A protein surface built from helices is awkward to grip. Its backbone groups are mostly occupied in hydrogen bonds with one another, and at this site glycines and alanines, which offer little side chain to hold, lie among leucines, aromatic rings and a few polar and charged residues. The site belongs to a HEAT repeat domain-containing protein from Chloroflexota, and the binder that must complement it is a nanobody of 117 residues. All the structures and outcomes described here are predictions from a structural model, plausible but untested by experiment.

Target sequence: MRDPLEIWLQRLRDPDSATRRQAIRQIELIGDTRALGALASLFALDPDLEIRKLAQSVGKAIYQAAERRRANERLAAPPSDPRLKRS

Starting nanobody: QVQLVESGGGLVQSGDSLRLSCTASGRTKKKQIMGWYRQAPGKRRELVADIFSGFNTMYADSVKGRFTISRDNTKDTVYLQMNSLKPEDTAVYYCNAIQLRDFETYWGKGTQVTVSS

Predicted structure:
């Protein structure tokens, strides 16, 4: 069975805007940063303004969630090198 | 304000290679997706390849195995190595940057690649 993300990424190229909208919503539910490039391409190039707005909104949401996960990892990790100083 | 400057385009024969480069300058953000798009006469602009630091690269099916995108994060520069060029690759190639914090996009002016048979 193929990776569900790959299926939805392919559907982002569908000529029907309702199909592209559904694909963006499924990508949002998956929340995988691998989609950020494809969402950026839609924001840059899609002829439908509502698709561009949705791609931007979902891309921001996915990116922000990934940043929260990285911040949590830094708080849980021990200091890596005591010779480095911070101001 | 981000400015993108492409270089490396030209006229080549089928089977040749070219290497494009694009440098972002100005008030760049640390987290951005940079990529290459192309537009052939009479066609819509299409994604060729993009790259995000710490994440996967993506390629158009028509260029997989022939083109390689890479990034020098210390210089905010991306490269597109184009091997085994075909007449179908003839297009204006545009550099693009997406600033991920606000998901804003910037485009270069483009560089012409022409592949003769």
């Amino acid at each position: 069975m193929r990776d569900p993300l790959e299926i939805w990424l392919q559907r982002l190229r569908d000529p029907d805007s309702a199909t592209r909208r559904q694909a963006i919503r499924q990508i949002e539910l998956i929340g995988d940063t691998r989609a950020l490039g494809a969402l950026a391409s839609l924001f840059a190039l899609d002829p439908d303004l509502e698709i561009r707005k949705l791609a931007q909104s979902v891309g921001k949401a996915i990116y922000q969630a990934a940043e929260r996960r990285r911040a949590n990892e830094r708080l849980a990790a021990p200091p890596s090198d005591p010779r480095l100083k911070r101001s | 304000q981000v400015q993108l400057v492409e270089s490396g385009g030209g006229l080549v024969q089928s089977g040749d290679s070219l290497r494009l480069s694009c440098t972002a300058s100005g008030r760049t953000k640390k987290k951005q997706i940079m990529g290459w798009y192309r537009q052939a006469p009479g066609k819509r602009r299409e994604l060729v390849a993009d790259i995000f630091s710490g994440f996967n690269t993506m390629y158009a099916d028509s260029v997989k195995g022939r083109f390689t995108i890479s990034r020098d994060n210390t210089k905010d520069t991306v490269y597109l190595q184009m091997n085994s060029l075909k007449p179908e690759d003839t297009a204006v190639y545009y550099c693009n940057a997406i600033q991920l914090r606000d998901f804003e996009t910037y485009w270069g002016k483009g560089t012409q690649v022409t592949v003769s048979s």

Residues are numbered sequentially along each chain, without an antibody numbering scheme. In the starting complex, the nanobody's CDR3 loop lies against the target's Leu39, Ala40, Phe43, the stretch from Gln56 to Lys60, and Tyr63. Its framework residues Tyr37, Arg45 and Trp107 gather around the target's Leu45. Each mutant carries one swap in the nanobody and is compared with the best design so far.

Following p.Phe52Gln in CDR2, the complex is predicted to be more stable. The phenylalanine only grazes the target's Leu36 and Tyr63, and the glutamine is similarly tentative beside Thr33, Leu36 and Gly37. Meanwhile the binder's Phe103 loses touch with the target's Phe43. These contacts do not explain the gain, although a polar side chain may suit a spot where a hydrophobic ring finds little cover. Gln52 is carried forward.

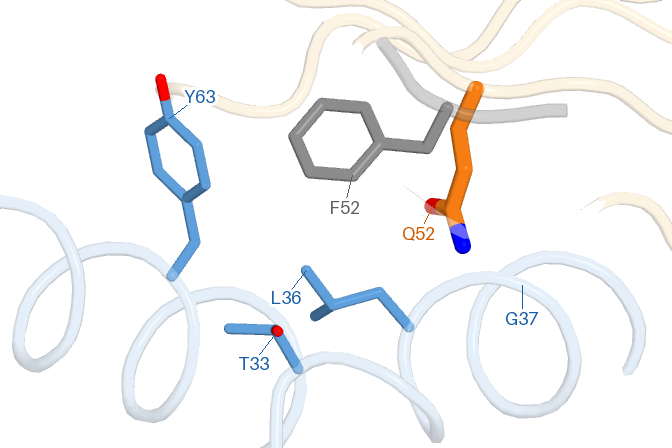
The p.Phe52Gln swap beside target Thr33, Leu36, Gly37 and Tyr63, with the old side chain gray, the new one orange and target residues blue. The close-ups each come from a single predicted structure, whose polar contacts are dashed; the text goes by what most predictions agree on, which may be fewer bonds.

Within CDR2, p.Phe55Gly leaves the predicted affinity essentially unaltered. The ring rests against the target's Thr33 and Leu36, whereas glycine makes no lasting contact, and the binder's Phe103 regains the target's Phe43. Either the ring contributes little or its loss is offset. Phe55 stays.

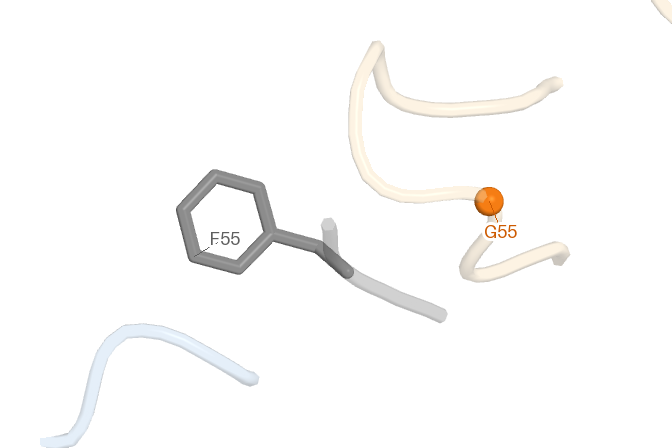
The p.Phe55Gly swap, with the old binder laid onto the new pose and no target residue near enough to draw.

With p.Leu100Val in place in CDR3, predicted binding falls. Both side chains meet the target's Tyr63, but contacts shift elsewhere. Some are gained, while the binder's Tyr37 leaves target Ala44, its Phe55 leaves Thr33, and its Phe103 loses a backbone hydrogen bond to Gln56. The shorter, β-branched valine may seat the loop differently. Leu100 is retained.

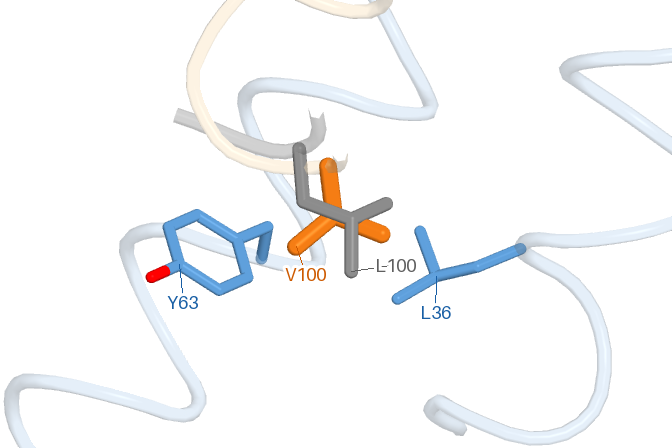
The p.Leu100Val swap with target Leu36 and Tyr63.

For p.Asn56Arg in CDR2, the computed call is no difference. Asparagine has no persistent partner, while arginine reaches the target's Arg34 and lies against it. This brings two positive charges together, so repulsion may cancel whatever the added contact offers. The swap is set aside.

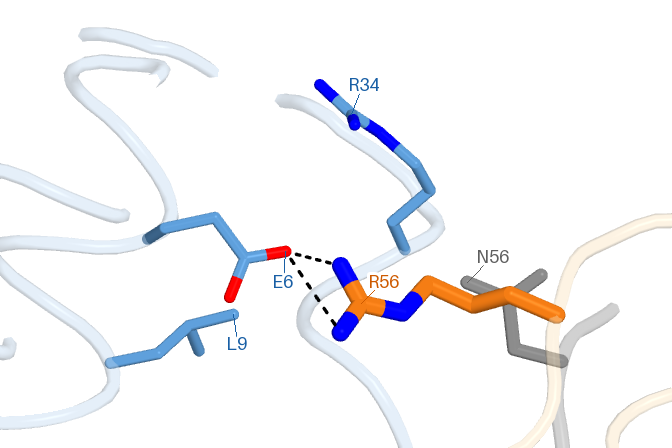
The p.Asn56Arg swap with target Glu6, Leu9 and Arg34.

Following p.Phe103Thr in CDR3, the complex is predicted to be far less stable. The phenylalanine nestles among the target's Leu39, Ala40, Gln56, Gly59 and Lys60, and its backbone hydrogen-bonds to Gln56. The threonine mutant cannot be placed reliably on the target, so its contacts are unknown. A small polar side chain probably cannot fill the space the ring occupies. Phe103 remains.

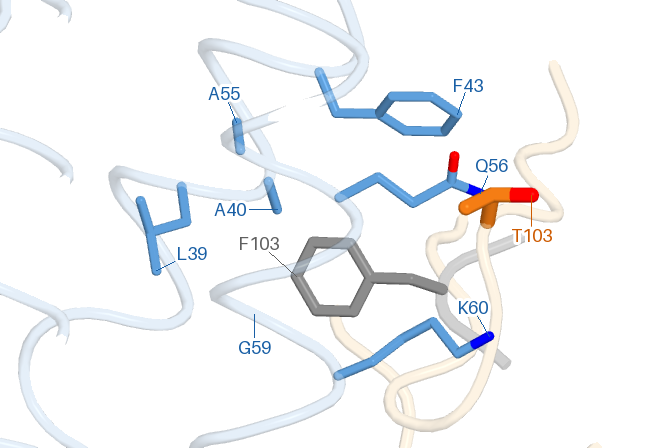
The p.Phe103Thr mutant laid onto the earlier pose, with target Leu39, Ala40, Phe43, Ala55, Gln56, Gly59 and Lys60.

At the same position, p.Phe103Trp greatly increases the predicted affinity. Tryptophan keeps the phenylalanine's contacts, including the backbone hydrogen bond, and extends to the target's Leu36 and Phe43. The binder's Ile98 also reaches Phe43, though its Phe55 slips off Thr33. Small residues such as the target's Ala40 and Gly59 leave room for a broad, flat ring, and the indole appears to fill that room more fully in this design. The mutant becomes the best design so far.

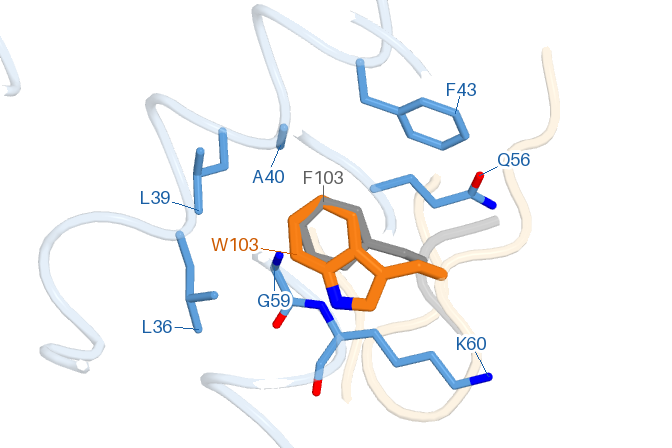
The p.Phe103Trp swap among target Leu36, Leu39, Ala40, Phe43, Gln56, Gly59 and Lys60.

With p.Ile33Leu in place in CDR1, predicted binding stays level. Isoleucine touches the target's Leu36 and leucine touches Ala40 instead, while the binder's Arg101 settles against target Tyr63. Trading one hydrophobic contact for another seems to be an even exchange, and Ile33 is kept.

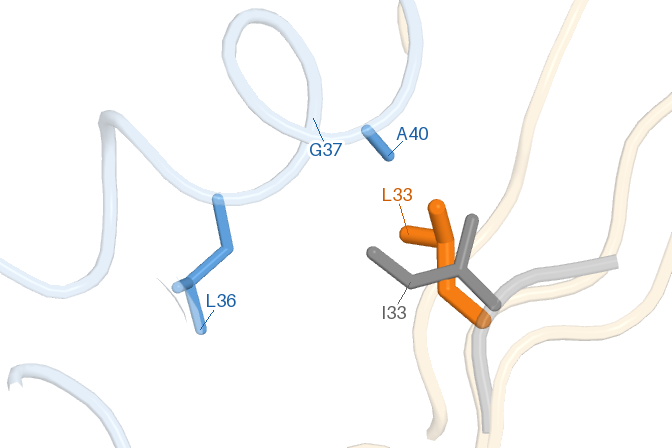
The p.Ile33Leu swap with target Leu36, Gly37 and Ala40.

For p.Asp50Tyr in CDR2, the computed call is better. Aspartate hardly reaches the target's Gly37 and Ser41. Tyrosine covers both, along with Ala38, and hydrogen-bonds to the Ala38 backbone. The binder's Gln52 also gains a hydrogen bond to the backbone of target Gly37. Where the target's side chains are so small, a ring with a polar tip can approach the main chain closely, which probably serves better than a carboxylate with no charged partner. Tyr50 is carried forward.

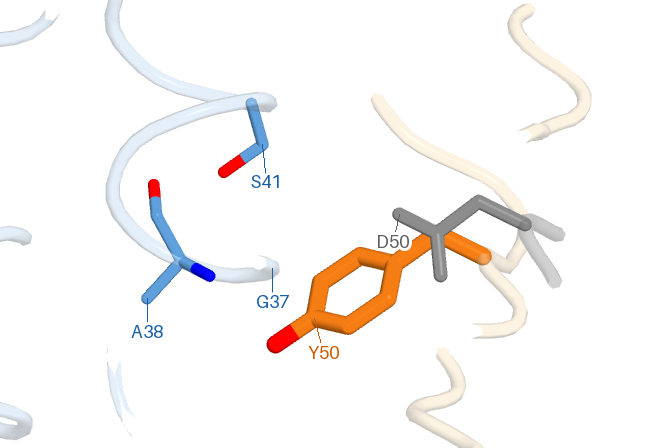
The p.Asp50Tyr swap with target Gly37, Ala38 and Ser41.

Following p.Arg101Lys in CDR3, the complex is predicted to be about equally stable. Both side chains are positive, and both merely brush the target's Lys60, Tyr63 and Gln64. Little changes at the interface, and Arg101 stays.

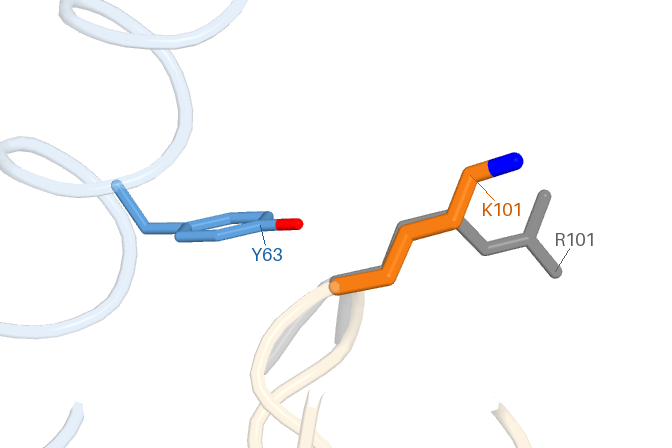
The p.Arg101Lys swap near target Tyr63.

Within CDR3, p.Thr105Met increases the predicted affinity. Threonine contacts the target's Phe43, and methionine keeps that contact while reaching on to Ala44. A longer, flexible, nonpolar side chain plausibly follows this hydrophobic patch better than a short one bearing a hydroxyl. Met105 joins the best design so far.

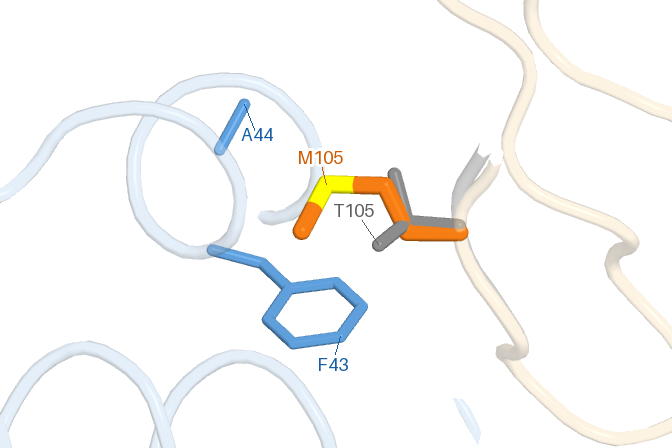
The p.Thr105Met swap with target Phe43 and Ala44.

With p.Gln52Asp in place, predicted binding stays level. By now the glutamine hydrogen-bonds to the backbone of the target's Thr33 and Gly37 and leans on Leu36, whereas aspartate holds no stable contact. Those bonds therefore seem to add little net benefit, and the earlier gain here may owe more to removing phenylalanine. Gln52 is kept.

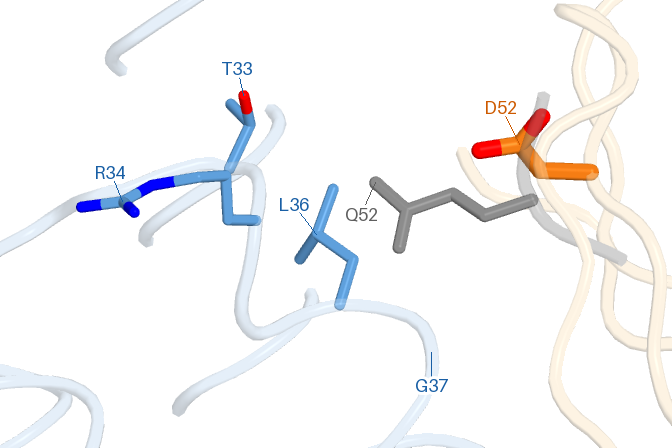
The p.Gln52Asp swap with target Thr33, Arg34, Leu36 and Gly37.

For p.Trp103Asp, the computed call is far worse. Aspartate hydrogen-bonds to the target's Gln56 and forms a salt bridge with Lys60, but it gives up the indole's contacts with Leu36, Leu39, Ala40, Phe43 and Gly59. The binder's Arg101 gains target Tyr63 and a salt bridge to Glu67, while its Leu100 loses Tyr63. The new charge pairs apparently cannot repay the loss of so much nonpolar contact. Trp103 stays.

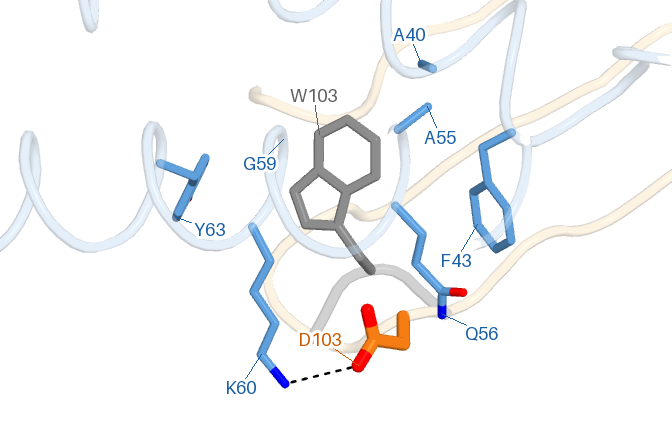
The p.Trp103Asp swap with target Ala40, Phe43, Ala55, Gln56, Gly59, Lys60 and Tyr63.

Following p.Ile33Leu, now made alongside Tyr50 and Met105, the complex is predicted to be about equally stable. Isoleucine here spans the target's Leu36, Gly37 and Ala40, and leucine keeps all but Gly37. The binder's Tyr50 loses contact with target Ala38 and its Gln52 loses the bond to Gly37, while its Arg101 gains a backbone hydrogen bond to Gln64. The changes seem to balance, and Ile33 remains.

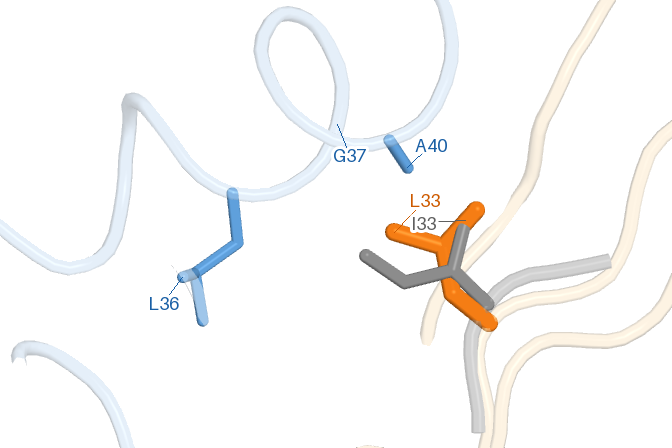
The p.Ile33Leu swap in the Tyr50 and Met105 background, with target Leu36, Gly37 and Ala40.

Within CDR3, p.Trp103Phe does not appreciably alter the predicted affinity. Phenylalanine keeps the target's Leu39, Ala40, Gln56, Gly59 and Lys60, but gives up Leu36, Phe43 and a hydrogen bond that tryptophan now makes to the Gly59 backbone. The contacts do not explain why this costs so little when the opposite swap gained so much. Tyr50 and Met105, added since, may make the design less dependent on the larger ring. Trp103 is retained.

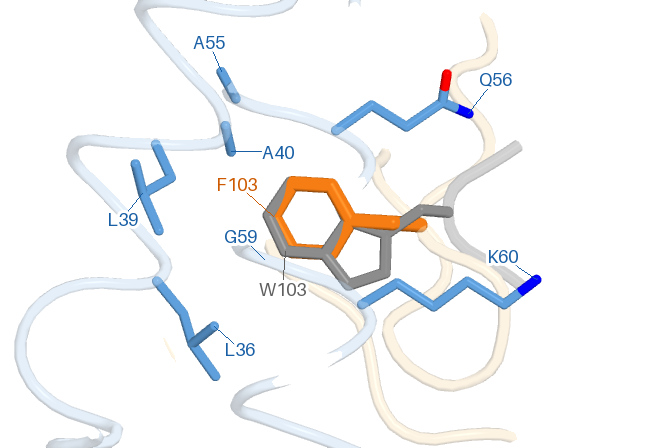
The p.Trp103Phe swap with target Leu36, Leu39, Ala40, Ala55, Gln56, Gly59 and Lys60.

With p.Arg101Ile in place, predicted binding stays level. Like arginine, isoleucine only skims the target's Lys60, Tyr63 and Gln64. Even the charge appears dispensable at this peripheral position, and the swap is not adopted.

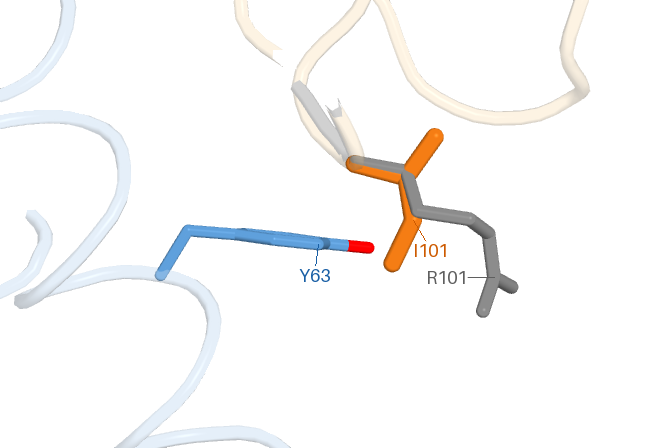
The p.Arg101Ile swap near target Tyr63.

For p.Lys31Arg in CDR1, the computed call is no difference. Either long, positive side chain lies against the target's Tyr63, whose ring seems to accept them equally. Lys31 stays.

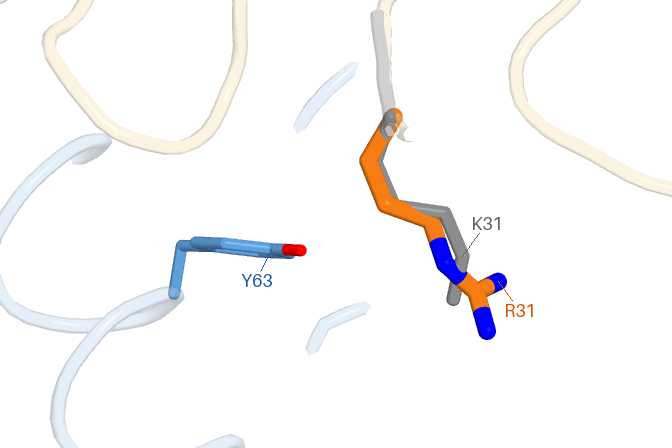
The p.Lys31Arg swap beside target Tyr63.

Following p.Trp103Leu, the complex is predicted to be far less stable. Leucine keeps the backbone hydrogen bond to the target's Gln56 but otherwise touches only Ala40 and Gly59, and the nanobody shifts on the target. Its Ile33, Tyr37 and Arg45 lose target Leu36, Ala44 and Leu45, respectively, and new contacts, including a salt bridge from its Glu104 to target Lys60, do not compensate. Hydrophobicity alone seems insufficient where an aromatic ring fits. Trp103 is kept.

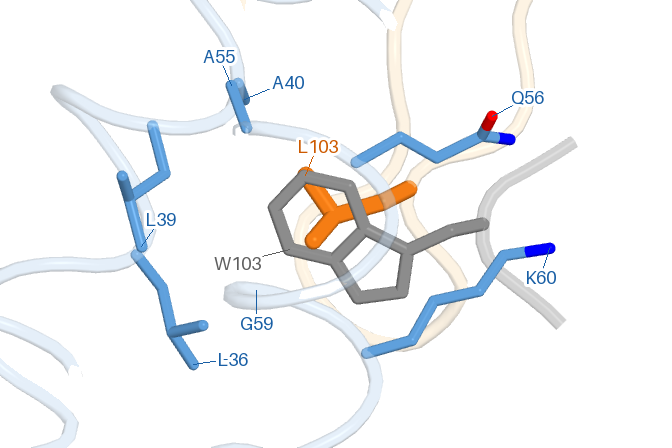
The p.Trp103Leu swap with target Leu36, Leu39, Ala40, Ala55, Gln56, Gly59 and Lys60.

The best design overall combines p.Asp50Tyr, p.Phe52Gln, p.Phe103Trp and p.Thr105Met. It is predicted to bind far better than the starting nanobody, and its interface is modelled with confidence.

Final nanobody: QVQLVESGGGLVQSGDSLRLSCTASGRTKKKQIMGWYRQAPGKRRELVAYIQSGFNTMYADSVKGRFTISRDNTKDTVYLQMNSLKPEDTAVYYCNAIQLRDWEMYWGKGTQVTVSS

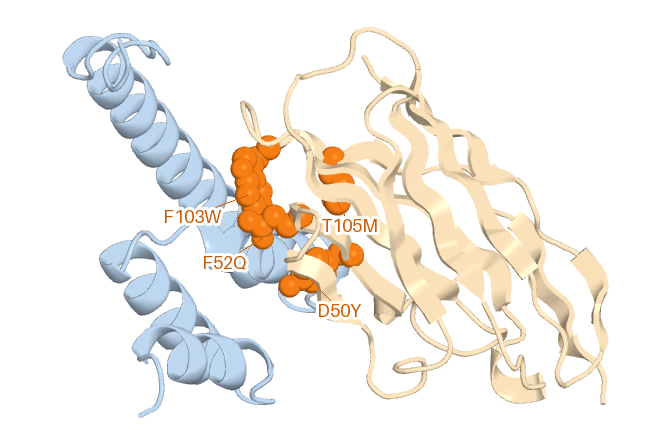
The whole final complex, with the target pale blue, the binder pale orange and the side chains that differ from the start as orange spheres.

Above all, the predictions favor an aromatic side chain at binder position 103, set among the target's Leu39, Ala40, Gln56, Gly59 and Lys60. Tryptophan reaches furthest, although phenylalanine does about as well once the other swaps are present. They also favor tyrosine at position 50, against the target's Gly37, Ala38 and Ser41, methionine at 105, across Phe43 and Ala44, and leucine over valine at 100, beside Tyr63. At position 52, a polar residue is preferred to phenylalanine. The binder's Ile98, Tyr37, Arg45 and Trp107 complete the modelled contact around the target's Phe43, Ala44 and Leu45, though none is tested by a swap. Binder positions 31, 33, 55, 56 and 101 tolerate the substitutions tried, without benefit. The thing to avoid is a small, charged or aliphatic replacement for the ring at 103, even one that brings a new salt bridge.